# Shaping a minibinder for a YbjN domain-containing protein

This site on a YbjN domain-containing protein from Actinomycetes mixes oily side chains with charged groups and exposed loop backbone. A binder must cover the nonpolar surface while offering partners to the polar groups it takes away from water.

Target sequence: MSAVEVLRAYLVDNEIEHEEIGETSFSLTLPGEKKLQTPVRLDVGSHALGVHAFVCRNPDENHARVYRWLLERNLRMYAVSFAVDRTGDIYLEARLPLSAVEPDELDRILGSVLANADESFNAILELGFASSIRKEWEWRISRGESTRNLEAFRGWLEA

Starting minibinder, 92 residues: DEAIDEVYLLLEKLFKGVKDEDEKDKIMEKIIKKVKKVKNPEELVYKLQDYFFGFPGPGPGSSFSLTKEELKEKRKEYKKYFKKLIEEVKEQ

Predicted structure:
Amino acid sequence: MSAVEVLRAYLVDNEIEHEEIGETSFSLTLPGEKKLQTPVRLDVGSHALGVHAFVCRNPDENHARVYRWLLERNLRMYAVSFAVDRTGDIYLEARLPLSAVEPDELDRILGSVLANADESFNAILELGFASSIRKEWEWRISRGESTRNLEAFRGWLEA
Amino acid sequence: DEAIDEVYLLLEKLFKGVKDEDEKDKIMEKIIKKVKKVKNPEELVYKLQDYFFGFPGPGPGSSFSLTKEELKEKRKEYKKYFKKLIEEVKEQ
């Protein structure tokens, strides 16, 4: 089976909602607990499967601290790395040789993407979006709206 | 860079509960015009999808971190408008 056929079968067999883009690419969204949705693009090239997962947009502030945090985290993740694209957006990236494209490795790579995106999200937000978190907190309180989505930051916001 | 910020803010206004259907249509017309003028309109639309589908968090002009309930409501709305943007871009 081609790598595209292996990937398609894996996504169908595991009931992972996805869209096909052209003949060799897939778009899907992984659900998390802290980062509720992680968009992922999978590109089957001539030599490798590219995995591109969106973590967050270009941070508002503390870029040096954010980038250092990402680089240090890269030392400990299975098969994926944080990267910053030309617009400053943060992604998790992986490349998998086509010979390694098979259900168990796909499961490990996508599991690593989901776990690392979800586990890193609040830390990245606290470093790179602190001002915006506080503005949103104050806005929701002023309108009497739920702040449940900001609960992870309550200690910092109320300190 | 500026184009993505400008279109992002217009999309956020569109999603923020504008109730007047004529105003929604005017905002959407503005969005379509701005998207079509950039160097790579398809790339811009996909990047904006990343922002609305992937970035539930604080930020100037952004949709904030969504509860699961809020996500259900906004996902349907986001898909509708992004499908239209993709169709408009591909007609070139």

Every structure and binding outcome described here is computed rather than measured. Each step mutates the best design so far, beginning with this binder.

## Step 1: Pro58→Leu

Pro58→Leu is expected to hurt badly. This proline lies in the binder's interface loop, between helices 3 and 4, against target Ser132. The variant cannot be placed reliably on the target, perhaps because the loop needs proline's rigidity.

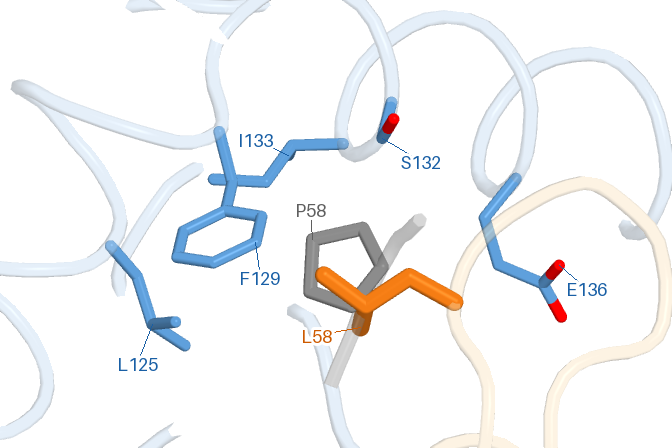
Pro58→Leu overlaid on the earlier pose near target Ser132, with the old side chain gray, the new orange and target residues blue. In every panel, a dashed line is a polar contact in that particular model; the description keeps to bonds found in a majority of the models.

## Step 2: Glu70→Asn

Glu70→Asn should also hurt greatly. On helix 4, glutamate forms a salt bridge with target Arg140. Shorter, neutral asparagine cannot supply that charge pairing, which may explain why no convincing complex emerges.

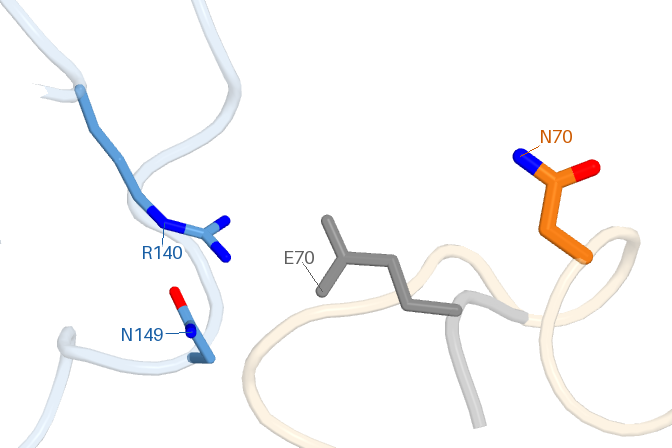
Glu70→Asn overlaid near target Arg140 and Asn149.

## Step 3: Lys47→Tyr

Severe harm is predicted for Lys47→Tyr. From helix 3, lysine pairs with target Asp85 and Asp89 and hydrogen-bonds to target Tyr91. A bulky, neutral ring probably suits this acidic patch poorly, though its placement is uncertain.

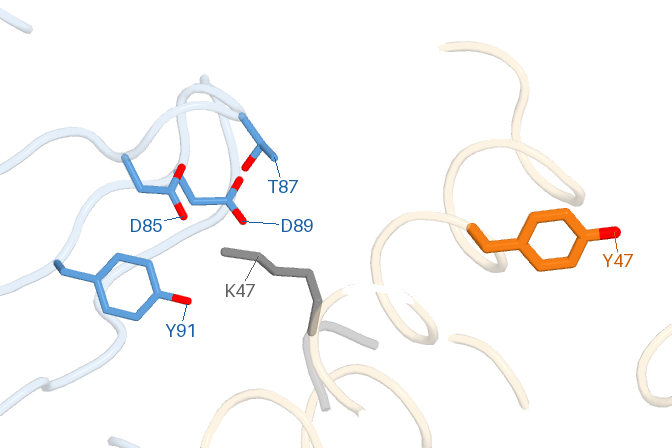
Lys47→Tyr overlaid near target Asp85, Asp89 and Tyr91.

## Step 4: Lys47→Tyr/Phe55→Ser/Phe64→Leu

Lys47→Tyr/Phe55→Ser/Phe64→Leu is expected to hurt badly. In the binder's loop, Phe55 meets a largely hydrophobic target patch, while Phe64 rests on target Glu136 and Leu150. No dependable arrangement results, but Lys47→Tyr already hurts alone, so the loop mutations cannot be judged.

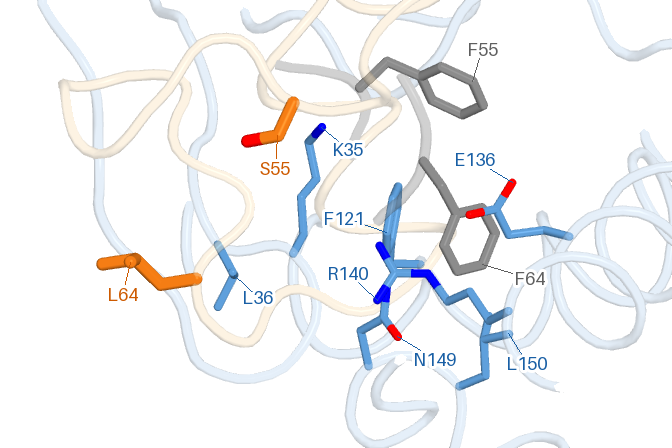
Phe55→Ser/Phe64→Leu overlaid near target Phe121 and Leu150.

## Step 5: Tyr51→Phe

Tyr51→Phe should hurt sharply. This helix 3 tyrosine lies against target Phe54 and Arg57 and hydrogen-bonds to target Asp89. Removing only its hydroxyl leaves the complex uncertain, suggesting that the hydrogen bond matters.

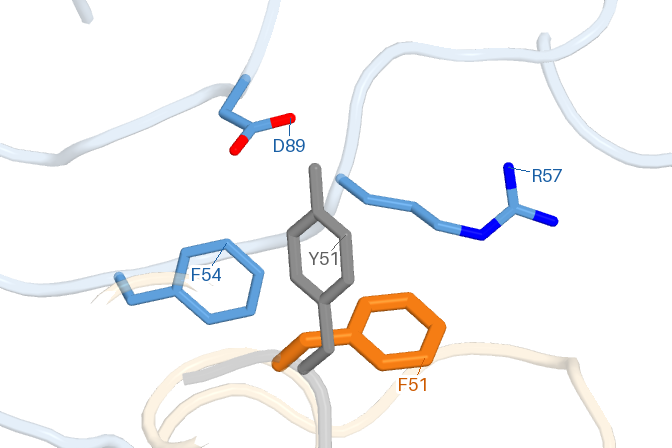
Tyr51→Phe overlaid near target Phe54, Arg57 and Asp89.

## Step 6: Glu43→Asp/Pro58→Asn

Glu43→Asp/Pro58→Asn is predicted to hurt greatly. It shortens the helix 3 acid that pairs with target Arg86 and removes the proline beside target Ser132. The new contacts are unresolved, and either mutation could be responsible.

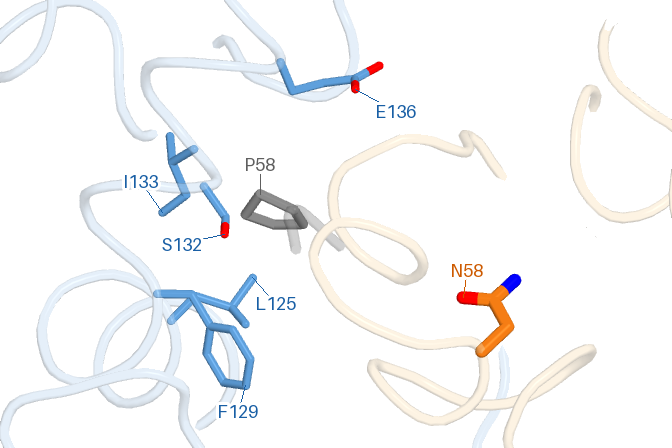
Pro58→Asn overlaid near target Phe129 and Ser132.

## Step 7: Pro58→Phe

Pro58→Phe is expected to hurt, though less than leucine. No trustworthy contact replaces proline's with target Ser132. Since both larger hydrophobic residues fare worse, loop shape may matter more here than oily surface.

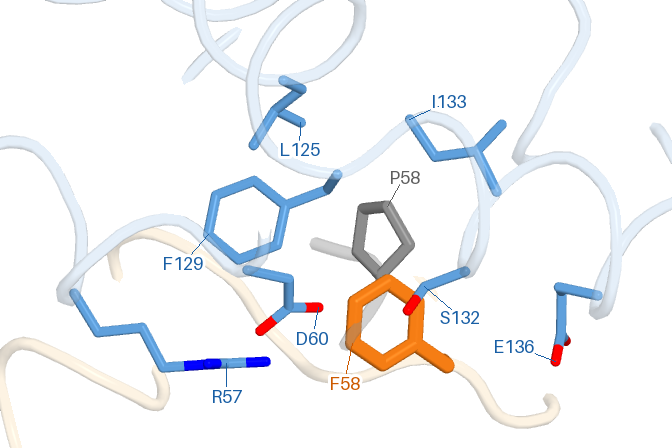
Pro58→Phe near target Phe129, Ser132 and Ile133.

## Step 8: Phe55→Leu

Phe55→Leu should make little difference, and is not kept. Phenylalanine contacts target Phe54, Cys56, Arg57, Phe121, Leu125 and Phe129, whereas leucine only grazes target Leu36 and Gln37. Binder Phe64 also leaves target Glu136. The ring apparently contributes less than its contacts suggest.

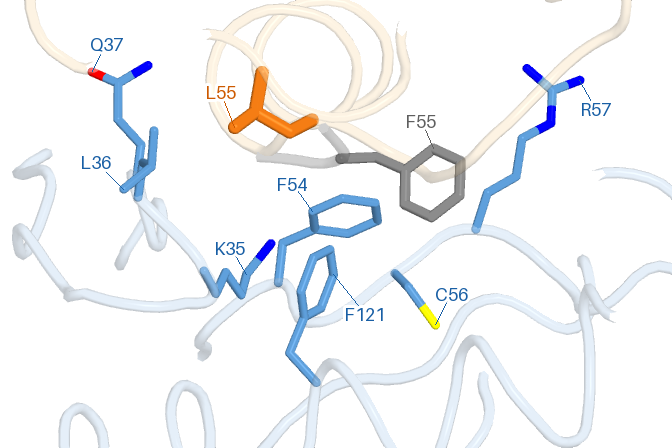
Phe55→Leu near target Leu36, Gln37 and Phe121.

## Step 9: Lys68→Arg

Lys68→Arg is expected to hurt severely. This helix 4 lysine pairs with target Glu33 and leans on target Leu36. Arginine preserves the charge yet gives no reliable fit, possibly because its broad tip needs more room.

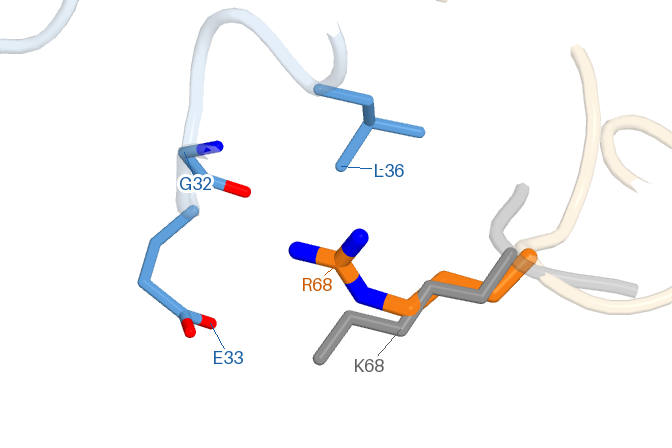
Lys68→Arg overlaid near target Glu33 and Leu36.

## Step 10: Val7→Ile/Lys30→Glu/Ile31→Val

Val7→Ile/Lys30→Glu/Ile31→Val should hurt badly. These positions in helices 1 and 2 have no consistent target partner, yet the binder's placement becomes uncertain. Interface contacts do not explain this.

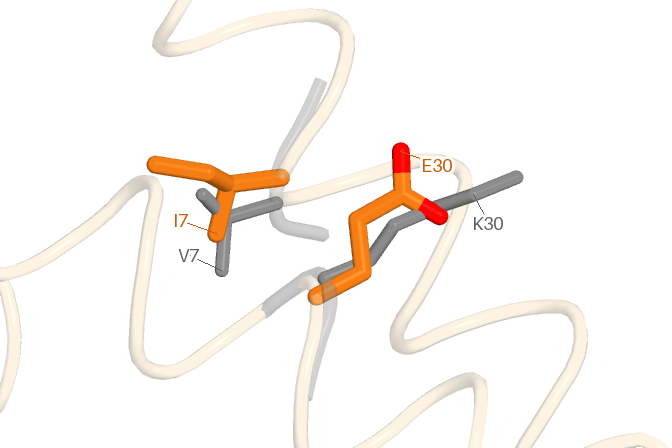
Val7→Ile/Lys30→Glu overlaid, with no target residue close enough to draw.

## Step 11: Ser65→Val/Glu70→Asp

Ser65→Val/Glu70→Asp is predicted to hurt greatly. The loop backbone of binder Ser65 hydrogen-bonds to target Asn149, and binder Glu70 reaches target Arg140. Valine might distort the loop or aspartate fall short, but no credible complex is available to tell.

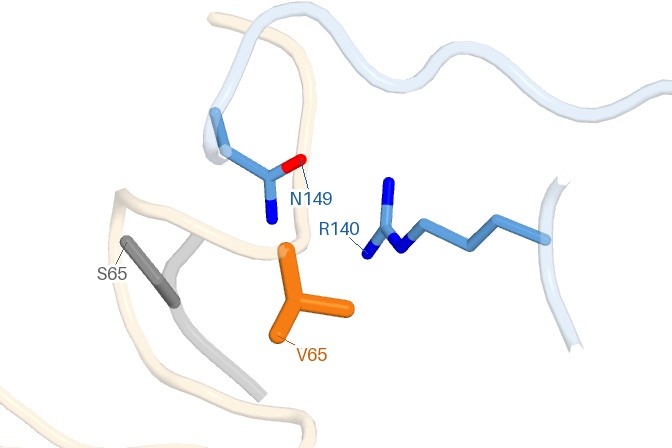
Ser65→Val overlaid near target Arg140 and Asn149.

## Step 12: Glu43→Asp

Alone, Glu43→Asp is expected to hurt badly. Aspartate is one carbon shorter and may miss target Arg86, although its position is unresolved. This mutation could account for step 6 by itself.

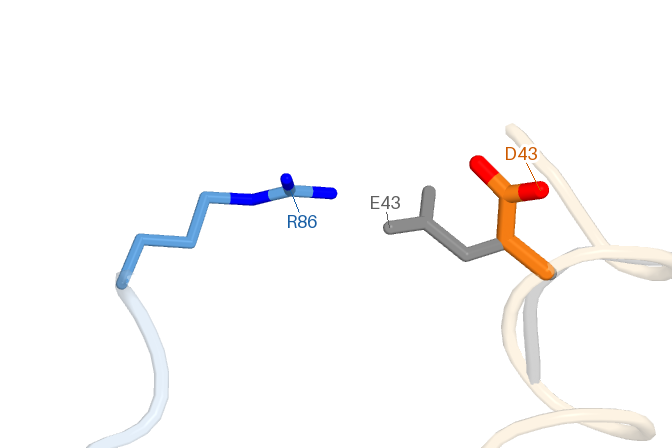
Glu43→Asp overlaid near target Arg86.

## Step 13: Lys47→Ser

Lys47→Ser should hurt severely. Serine cannot reproduce the salt bridges to target Asp85 and Asp89, and no clear binding mode emerges. Both small and large neutral replacements now fare poorly, pointing to a need for positive charge.

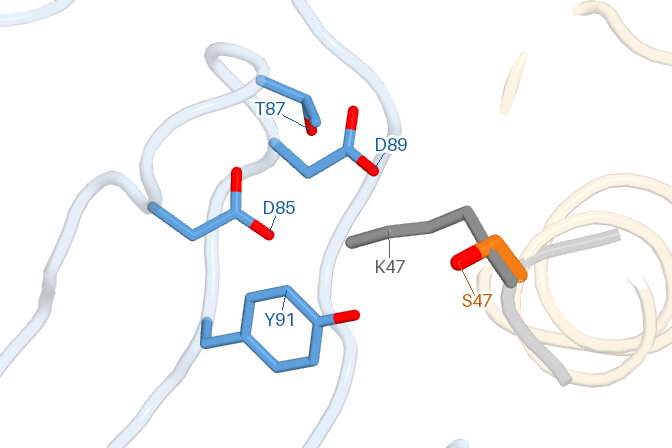
Lys47→Ser overlaid near target Asp85 and Asp89.

## Step 14: Phe55→Asn

Phe55→Asn is expected to help greatly, and becomes the best design so far. In place of the ring's broad packing, asparagine hydrogen-bonds to the backbone of target Leu36 and Gln37 and touches target Leu36 and Phe121. Its own backbone bonds to target Lys35.

Binder Pro56 shifts from target Phe121 to target Phe54 and Arg57, forming a backbone hydrogen bond with the latter, while binder Phe64 leaves target Glu136. Similarly sized leucine brings no gain, so the amide's ability to satisfy exposed backbone is a plausible cause.

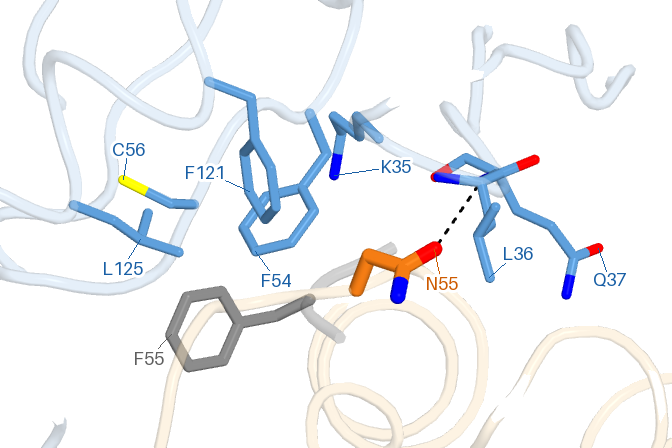
Phe55→Asn near target Lys35, Leu36, Gln37 and Phe121.

## Step 15: Lys90→Leu

Lys90→Leu is predicted to hurt badly. Near the end of helix 4, lysine only brushes target Ile21 and Gly22. Such light contact does not explain why the variant cannot be placed reliably.

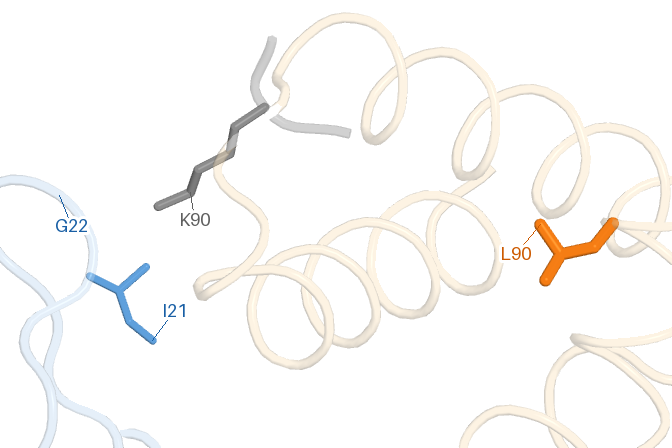
Lys90→Leu overlaid near target Ile21 and Gly22.

## Step 16: Val18→Thr/Pro56→Gln

Val18→Thr/Pro56→Gln should help, and both mutations carry forward. Binder position 18, in another loop, has no lasting target contact before or after. Glutamine trades proline's contacts with target Phe54 and Arg57 for hydrogen bonds to the backbone of target Lys34 and Leu36, and nestles against target Lys35, Leu36 and Phe121.

Binder Asp50, Phe53 and Phe64 gain packing, while binder Phe53 and Asn55 lose backbone hydrogen bonds. Glutamine seems the likelier contributor, but neither mutation is tested alone.

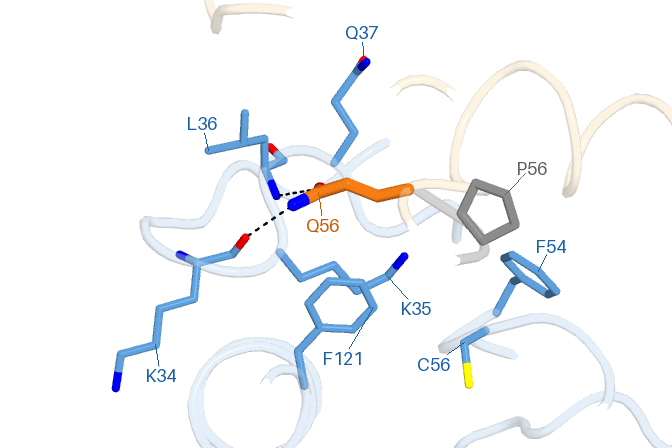
Pro56→Gln near target Lys34, Leu36 and Phe121.

## Step 17: Tyr46→Glu/Gly54→Gln/Phe64→Tyr

Tyr46→Glu/Gly54→Gln/Phe64→Tyr is expected to hurt severely. On helix 3, Tyr46 covers target Ile21 and Arg41, and the Gly54 backbone bonds to target Lys35. Binder Phe64 meets target Glu136, Leu150 and Phe153. The variant has no dependable fit; lost ring packing, crowding at glycine's position or a buried hydroxyl could each contribute.

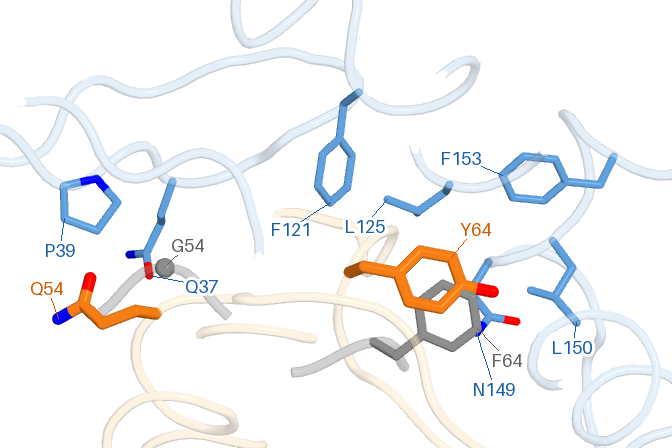
Gly54→Gln/Phe64→Tyr near target Gln37, Leu150 and Phe153.

## Step 18: Tyr46→Phe/Phe53→Tyr/Gly57→Thr

Tyr46→Phe/Phe53→Tyr/Gly57→Thr is expected to help, and all three are kept. Binder Phe46 still covers target Ile21 and Arg41. On helix 3, Tyr53 stays against target Pro39 and regains a backbone hydrogen bond to target Gln37. Where the loop glycine only skims target Phe121 and Leu125, threonine hydrogen-bonds to target Arg57 and touches target Phe129.

Nearby packing is reshuffled, with both gains and losses. Threonine may anchor the loop, but no variant isolates its effect.

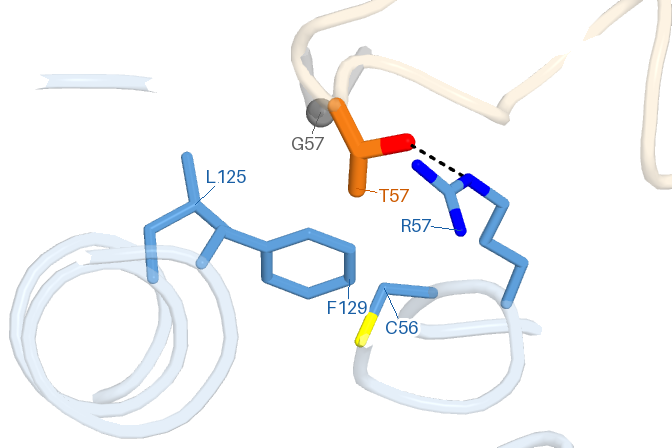
Gly57→Thr near target Arg57 and Phe129.

## The resulting design

The best design overall carries Val18→Thr/Tyr46→Phe/Phe53→Tyr/Phe55→Asn/Pro56→Gln/Gly57→Thr. It is predicted to bind far better than the starting design, with a confidently modelled interface.

Final sequence: DEAIDEVYLLLEKLFKGTKDEDEKDKIMEKIIKKVKKVKNPEELVFKLQDYFYGNQTPGPGSSFSLTKEELKEKRKEYKKYFKKLIEEVKEQ

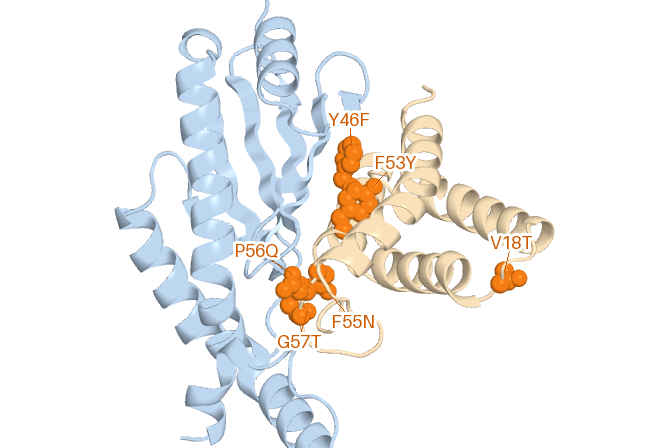
The final complex, with the target pale blue, the binder pale orange and mutated side chains as orange spheres.

## What this target wants

On binder helix 3, the predictions favor Lys47 facing target Asp85 and Asp89, and Tyr51 with its hydroxyl intact. Rings at positions 46 and 53 supply packing. On helix 4, they prefer lysine to arginine at position 68, beside target Glu33.

In the binder's loop, they favor hydrogen-bonding side chains: most clearly Asn55, although it mainly packs against target Phe54 and Arg57 in the final model, and more tentatively Gln56 and Thr57. Binder Pro58 and Phe64 cover nearby hydrophobic surface.

The predictions argue against neutralizing binder Lys47 or Glu70, shortening Glu43, enlarging Pro58 or putting leucine at position 90, although Glu43 and Glu70 are not among the final contacts. Even conservative substitutions can be costly here, while a polar residue can outperform a well-packed ring.